Designing a minibinder against a Streptomycetaceae zinc ribbon protein

A proline in a Cys-Pro-Leu-Cys loop marks the binding site on this zinc ribbon domain-containing protein from Streptomycetaceae. Beside it lies a helix bearing leucines and arginines, and beyond that an alanine-rich helix end.

Target sequence: MSAVDAVDAVSVPGAGGAVAALEAPPVPCPLCRVPADPVTLRCPSCREDLSVLFRLRYAGRIDYNRALEALAAGEGPLALGLLHRAVAAEPGLRPARDLLESLGGAGPEGGEPVGREGDTP

Starting binder, 93 residues: GELFYRLASEELRRRYERLRREFEEAGRVFDMYFEEEDEYYKLIVFSVRLEDISGEEEIEVEYEYSVRLSREDIQLLISAHLSFYERKLARLR

This is the structural model for those sequences.
Amino acid sequence: MSAVDAVDAVSVPGAGGAVAALEAPPVPCPLCRVPADPVTLRCPSCREDLSVLFRLRYAGRIDYNRALEALAAGEGPLALGLLHRAVAAEPGLRPARDLLESLGGAGPEGGEPVGREGDTP
Amino acid sequence: GELFYRLASEELRRRYERLRREFEEAGRVFDMYFEEEDEYYKLIVFSVRLEDISGEEEIEVEYEYSVRLSREDIQLLISAHLSFYERKLARLR
């Protein structure tokens, strides 16, 4: 009965190519209007450090990609926390919302936990 | 009453105003402003020579940021862009 693909196939997001890391295209340099180097995050022309702009633009995407790494390392609680942060930072980041739901994470933030209080008016 | 002035701290507003004047003295138009769309702040920033003003849209660099950015992150964003242009001005002199 140990059907690994039946138990954890969905919980290993790298199994499907659709859940692969999200691309974060290089941020254009404000001065030179050329894309930053994708590894160093510096403008190849004027050498300005554009890392803060990259982080701020792709905050949700960065946390999502880190969550995929955490899942690959078997760190489920860390991955869930990163997915919650990703959705909070970029609510329209559908891959993060879908993955969070598939792992049993919190649903819509506006949902009321009626059953938790045990007392209804 | 531009969105920039609502988002920027007083210190950053003074830095922006000084930088704008310094660019003007160097014969350039400098502008930085936000536009709000449904889920994004769109930041537009540019420095263009006065004689080239008619092509300003071609020189704009547009950045989209979530409206959920914290106040601190918005200040960091504005400060970073001001710093890039302060260094550009220094290179022009």
């Amino acid at each position: 009965m140990s059907a690994v693909d039946a138990v954890d196939a969905v919980s290993v997001p790298g199994a499907g190519g659709a859940v692969a890391a999200l691309e974060a295209p290089p941020v254009p340099c404000p001065l030179c209007r050329v894309p930053a180097d994708p590894v160093t995050l510096r403008c190849p022309s004027c050498r300005e450090d554009l890392s803060v702009l990259f982080r701020l633009r792709y905050a949700g995407r960065i946390d999502y990609n880190r969550a995929l790494e955490a899942l690959a390392a078997g760190e489920g609680p860390l991955a869930l926390g990163l997915l919650h942060r990703a959705v909070a930072a970029e609510p329209g980041l559908r891959p993060a919302r879908d993955l969070l739901e598939s792992l049993g994470g919190a649903g819509p933030e506006g949902g009321e936990p009626v059953g938790r209080e045990g007392d209804t008016p | 009453g531009e969105l920039f002035y609502r988002l920027a701290s007083e210190e950053l507003r003074r830095r922006y105003e000084r930088l704008r004047r310094e660019f003007e003295e160097a014969g350039r138009v400098f502008d930085m402003y936000f536009e709000e769309e449904d889920e994004y702040y769109k930041l537009i920033v540019f420095s263009v020579r006065l004689e080239d003003i008619s092509g300003e849209e071609e020189i704009e660099v547009e950045y989209e940021y979530s409206v959920r950015l914290s106040r601190e992150d918005i200040q960091l964003l504005i400060s970073a862009h001001l710093s890039f242009y302060e260094r550009k001005l220094a290179r022009l002199r």

The binder's third strand and third helix cover the target's Pro30 and Leu31 in the loop and its Val52, Leu53 and Leu56 in the helix. All structures and binding effects here are predicted from computer models, not measured. Each candidate is compared with its parent, the best design so far. Mutated residues always belong to the binder, and the partners they touch belong to the target.

The first candidate combines Tyr63 to Asn with Leu76 to Glu. In the strand, Tyr63 rests on Pro30 and hydrogen bonds to the Pro28 backbone; in the helix, Leu76 touches Val52. Predicted binding is improved, and this becomes the parent. Asn63 only grazes Val27, while Glu76 keeps Val52 and adds a salt bridge to Arg55. The charge pair may help, but the mutations' effects cannot be separated.

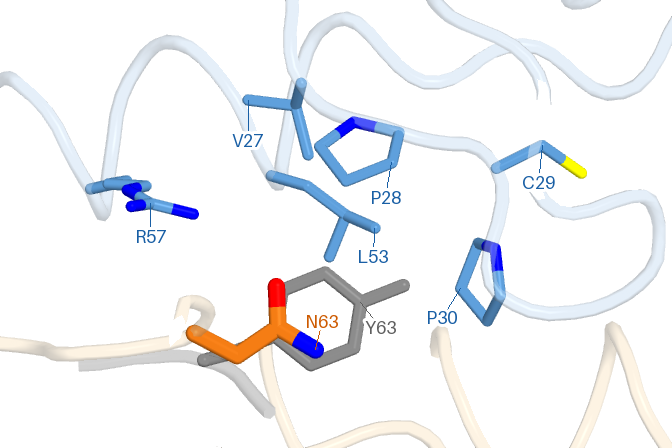
Tyr63 to Asn near Val27, Pro28 and Pro30, with the old side chain gray, the new one orange and target residues blue. Only one of the repeated predictions is pictured each time, with dashes for its possible hydrogen bonds; only those that persist from model to model count as bonds in the text.

Next come Glu62 to Tyr and Lys88 to Ile. Glu62, in the strand, brushes Pro28 and Arg57, and Lys88, in the helix, lies against Leu31. The candidate ranks lower. Tyr62 meets Pro28 and Ile88 meets Leu31 and Glu48, but the binder shifts, losing the Glu76 salt bridge and its contacts from Asp73 and Glu76 to the target helix. Those losses probably outweigh the gains.

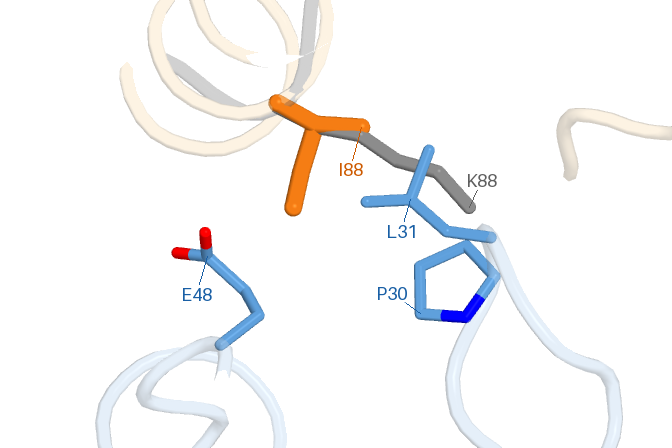
Lys88 to Ile beside Leu31 and Glu48, with the old binder laid onto the new pose.

Arg68 to Gly, Asp73 to Glu and Phe84 to Leu arrive together. The loop residue Arg68 touches Pro91; in the helix, Asp73 touches Leu56 and Phe84 spans Pro30, Leu31, Glu48, Leu50 and Leu53. Predicted binding is stronger, and all three carry forward. Gly68 skims Ala88, Ala89 and Pro91, Glu73 stays on Leu56, and Leu84 keeps every partner but Leu53. The contacts do not explain the gain.

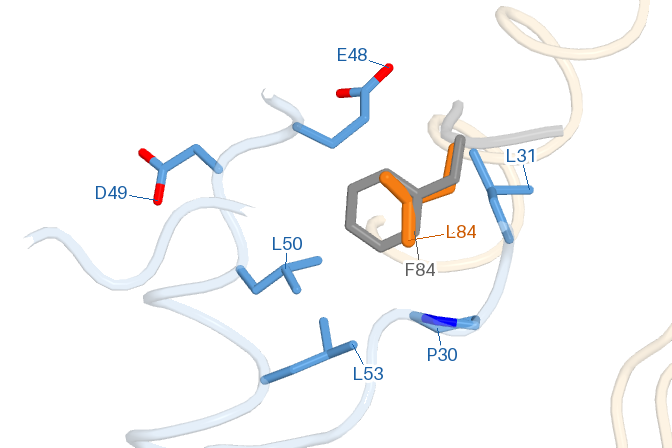
Phe84 to Leu among Pro30, Leu31, Glu48, Leu50 and Leu53.

Glu76 to Val replaces a residue that now touches Val52 and Leu56 while pairing with Arg55. Predicted binding is essentially unchanged, so the parent stays. Val76 barely reaches the helix and has no salt bridge, while the binder's Glu39 and Tyr40 pick up Pro91 and Gly92. Either these compensate or the bridge contributes little.

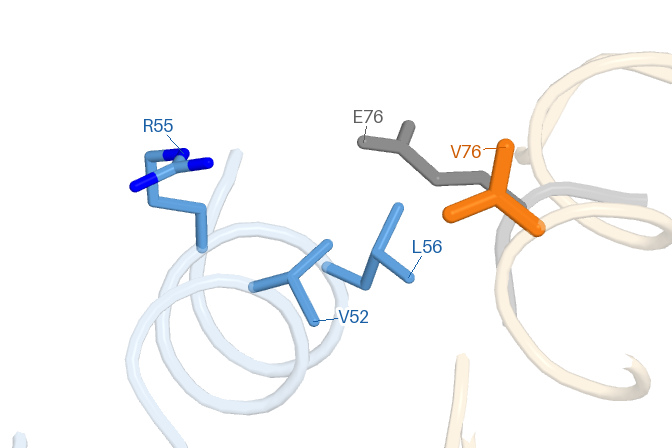
Glu76 to Val facing Val52, Arg55 and Leu56.

Leu69 to Arg alters a loop residue in light contact with Leu56 and Ala89. This candidate ranks far lower. Arg69 hydrogen bonds to the Leu56 backbone, but the binder's Val61 loses Arg33 and its Leu84 loses Leu31. A long, charged side chain probably fits poorly among these nonpolar neighbors.

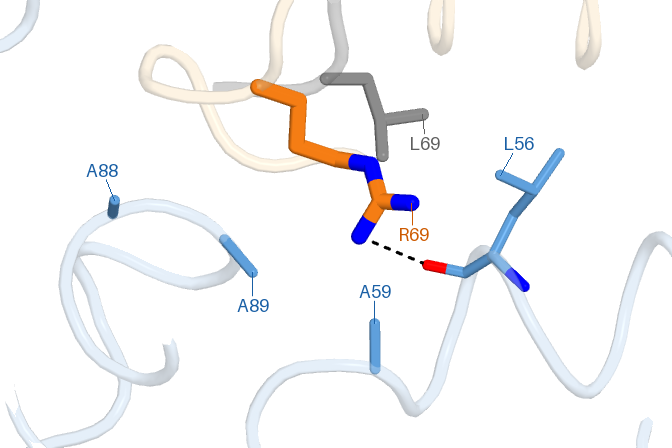
Leu69 to Arg near Leu56, Ala59 and Ala89.

At the end of the strand, Ser66 to Pro replaces a residue that touches Glu90 and hydrogen bonds to the Ala89 backbone. The mutation is computed to be favorable and joins the parent. Pro66 nestles against Arg57 and Ala89, the binder's Gly68 gains a backbone-to-backbone hydrogen bond with Ala89, and its Val45 reaches Pro30. Proline's rigid ring may hold the following loop in a shape that suits the target.

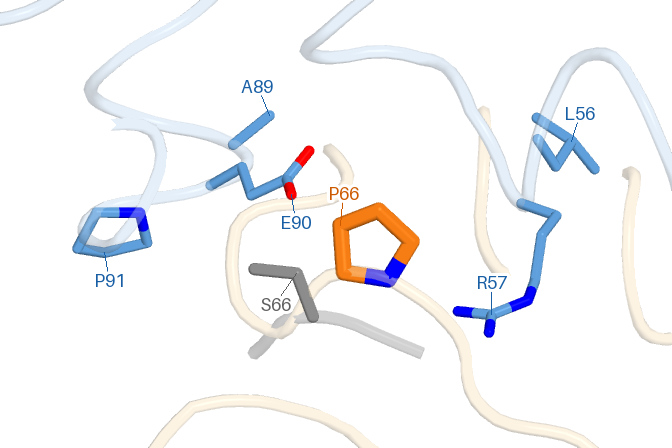
Ser66 to Pro beside Arg57, Ala89 and Glu90.

Leu69 to Val shortens a side chain that, in the new parent, sits against Leu56. Predicted binding is weaker. Val69 only brushes Leu56, Ala59 and Ala89, although the binder's Tyr65 and Leu77 gain Leu53. Nonpolar character alone seems insufficient without leucine's reach.

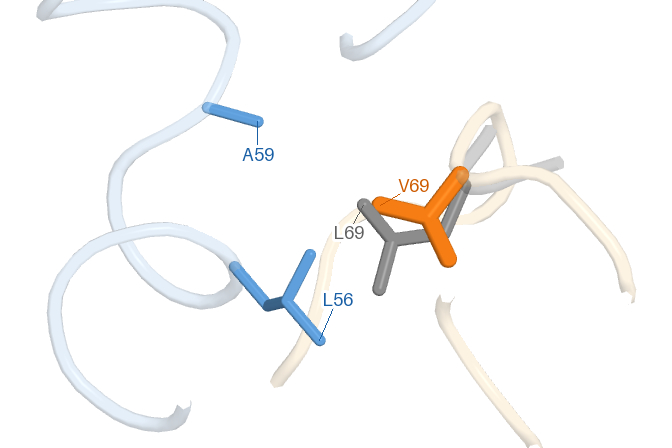
Leu69 to Val near Leu56 and Ala59.

Val67 to Gln and Leu69 to Ala change loop residues that touch Pro91 and Leu56, respectively. Predicted binding is sharply reduced. Neither replacement keeps a steady contact, and the binder's Val45 and Val61 lose contacts with the target's proline loop. Shortening position 69 again is a plausible cause, though Gln67 may share the blame.

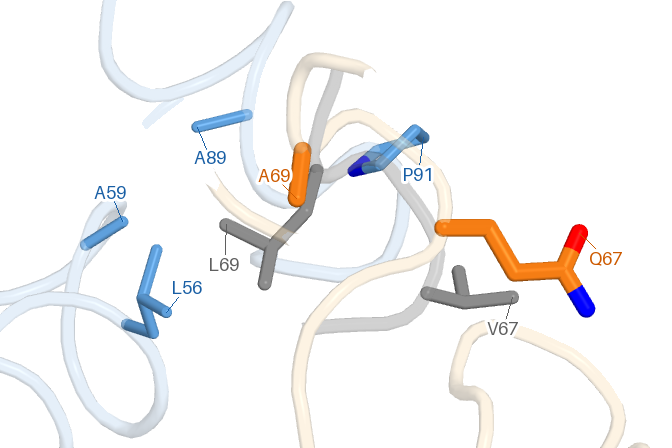
Val67 to Gln and Leu69 to Ala near Leu56, Ala89 and Pro91.

Glu76 to Ile and Ala80 to Pro both fall in the helix, where Glu76 meets Val52, Arg55 and Leu56 and Ala80 touches Val52. The pair is computed to be strongly unfavorable. Ile76 holds only Leu56, Pro80 touches Val52 and Leu53, and the binder's Glu64 loses its backbone hydrogen bond to Arg57. Since valine is tolerated at 76, the likelier cause is proline distorting the helix.

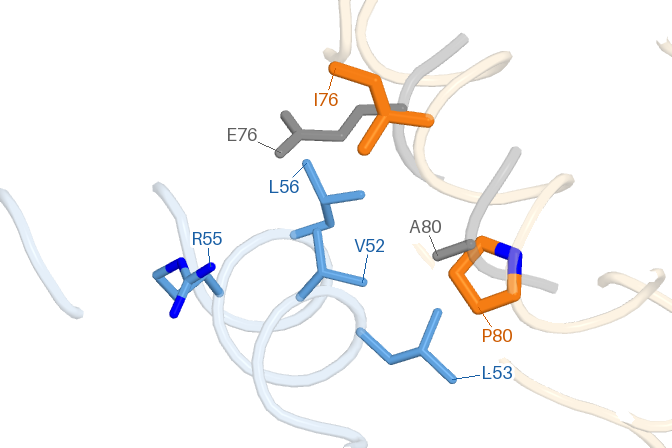
Glu76 to Ile and Ala80 to Pro facing Val52, Leu53, Arg55 and Leu56.

Val67 to Gly comes with Gly68 to Trp. Val67 rests on Pro91, and Gly68 makes the backbone bond with Ala89. The candidate ranks level with the parent and is not kept. Gly67 has no steady partner, but Trp68 spreads over Ala59, Gly60, Arg85 and Ala89 and hydrogen bonds to the Arg85 backbone. The ring's new contacts may offset those lost.

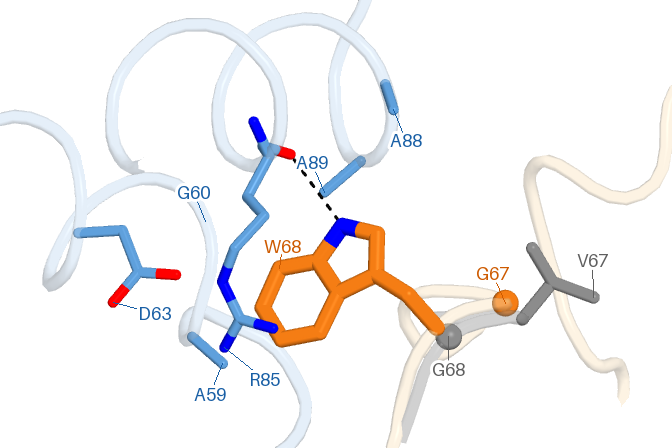
Gly68 to Trp and Val67 to Gly near Ala59, Gly60, Arg85 and Ala89, with the old binder laid onto the new pose.

Leu84 to Phe restores the starting residue where leucine touches Pro30, Leu31, Glu48 and Leu50. Predicted binding is about the same, and leucine stays. Phe84 regains Leu53 while the binder's Ala80 loses Val52. Either hydrophobic side chain seems to serve, suggesting that the earlier triple mutation owed its gain to position 68, 73 or both.

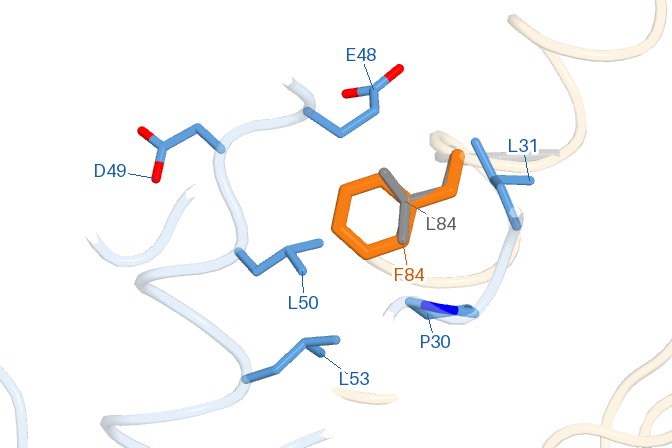
Leu84 to Phe among Pro30, Leu31, Leu50 and Leu53.

Glu39 to Gln, Glu60 to Leu and Gly68 to Ser all lie in loops. Glu39 grazes Gly92, Glu60 grazes Arg33, and Gly68 bonds to Ala89. Predicted binding is much weaker. Gln39 has no steady contact, Leu60 skims Pro30 and Arg33, and Ser68 still hydrogen bonds to the Ala89 backbone. The binder's Val45 and Val61 lose contacts with the proline loop, which may matter, but no single mutation can be blamed.

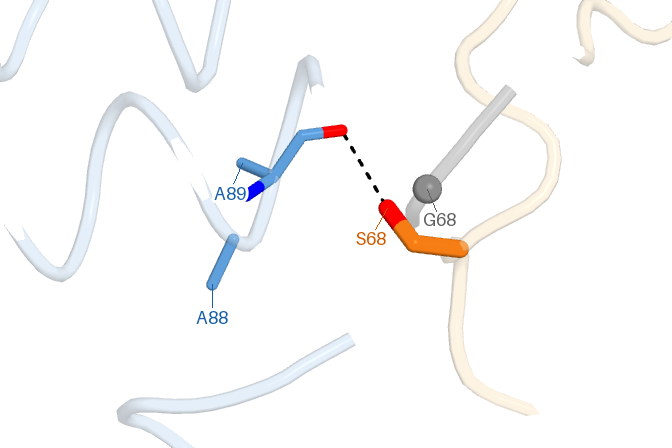
Gly68 to Ser beside Ala88 and Ala89.

Ala80 to Ile enlarges the small helix residue facing Val52. It ranks lower. Ile80 meets Leu53 instead, and the binder's Val45 and Val61 lose Pro30 and Pro28, respectively. The extra bulk probably keeps the binder from seating closely.

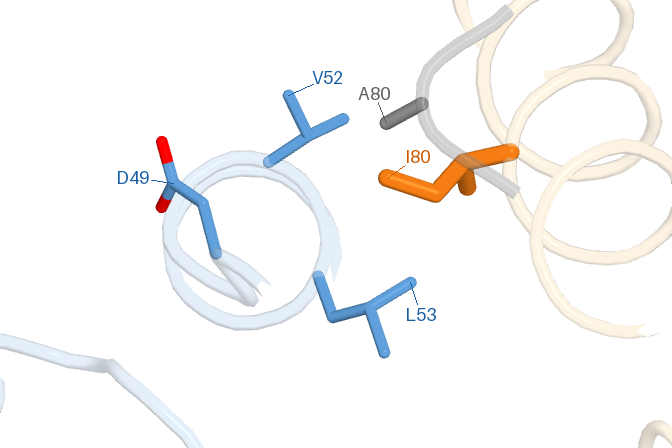
Ala80 to Ile near Val52 and Leu53.

Glu39 to Met is paired with Tyr85 to Phe. Glu39 is barely in reach of Gly92, while Tyr85, in the helix, covers Pro30 and Leu31 and hydrogen bonds to the Pro30 backbone. Predicted binding hardly changes, and the parent remains. Met39 has no steady partner, and Phe85 keeps both nonpolar contacts without the hydrogen bond. The ring appears to matter more than the hydroxyl.

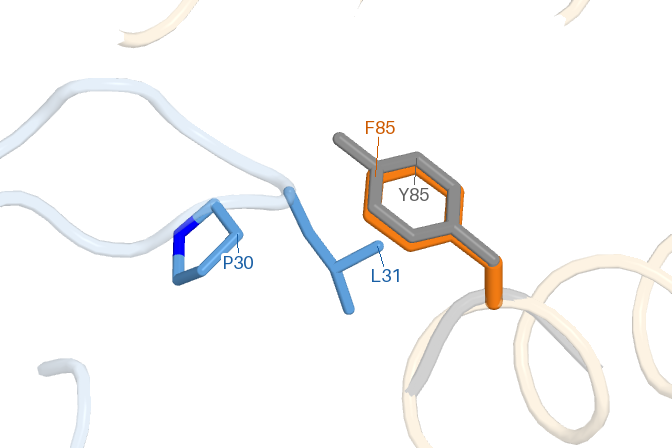
Tyr85 to Phe against Pro30 and Leu31.

Glu73 to Arg and His81 to Arg change helix residues that touch Leu56 and the Pro30–Leu53 patch, respectively. The candidate ranks far lower. Its position on the target cannot be modelled reliably, so new contacts are unknown. Arginine may be too long for the patch, or repelled by the target's Arg55 and Arg57.

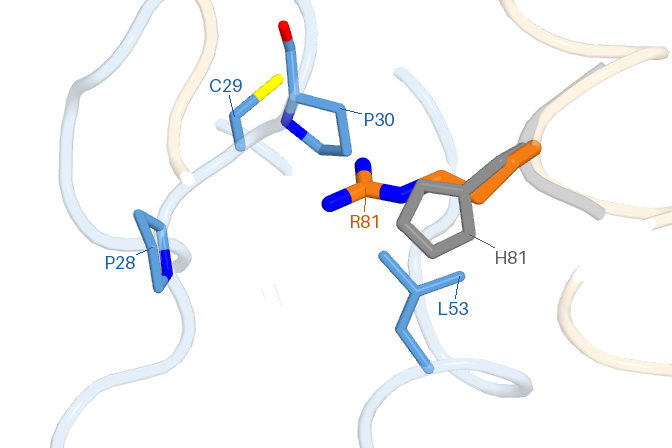
His81 to Arg near Pro30 and Leu53, with the variant laid onto the earlier design's pose.

Another candidate combines Tyr65 to Lys, Leu77 to His and Tyr85 to Glu. The strand's Tyr65 lies on Leu56 and Arg57, Leu77 touches Leu56, and Tyr85 holds Pro30 and Leu31. Predicted binding is greatly reduced, and no dependable arrangement of the complex emerges. Polar replacements likely strip the hydrophobic cover from both Leu56 and Pro30, though their individual costs are unknown.

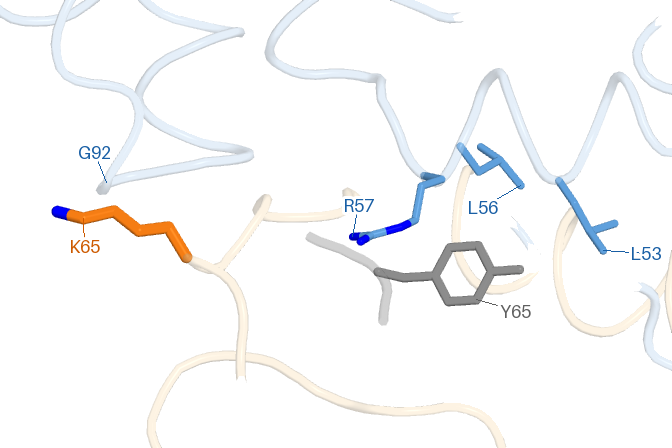
Tyr65 to Lys near Leu56 and Arg57, with the variant laid onto the earlier design's pose.

The best design is the parent established by Ser66 to Pro, which also carries Asn63, Gly68, Glu73, Glu76 and Leu84. It ranks far higher than the start, and its interface is predicted with confidence.

Final binder: GELFYRLASEELRRRYERLRREFEEAGRVFDMYFEEEDEYYKLIVFSVRLEDISGEEEIEVENEYPVGLSREEIQELISAHLSLYERKLARLR

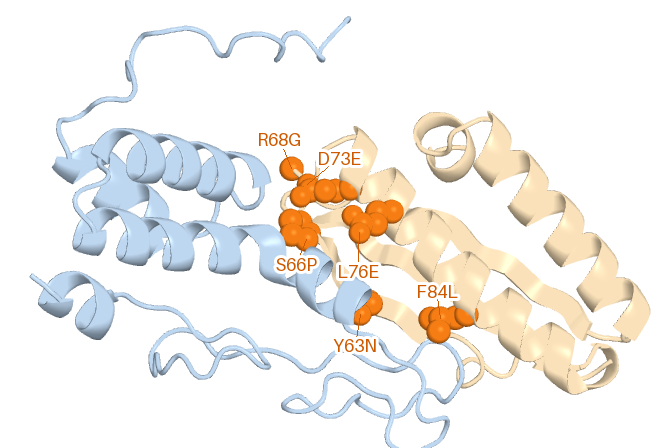
The final complex, with the target pale blue, the binder pale orange and side chains that differ from the start as orange spheres.

The predictions favor a binder that covers two largely nonpolar patches. Around the target's Pro30 and Leu31, they favor leucine or phenylalanine at binder position 84 and an aromatic ring at 85, alongside Val61 and His81. Around the target's Leu56, they favor a full-length leucine at 69, supported by Tyr65 and Leu77. Proline at 66 suits the approach to the target's Ala89, and a small alanine at 80 suits its Val52.

The edges appear more forgiving: position 76 accepts valine in place of the glutamate that pairs with the target's Arg55, and 68 accepts tryptophan when 67 is glycine. The predictions argue against shortening or charging position 69, adding bulk or proline at 80, placing arginines at both 73 and 81, and making 65, 77 and 85 polar together.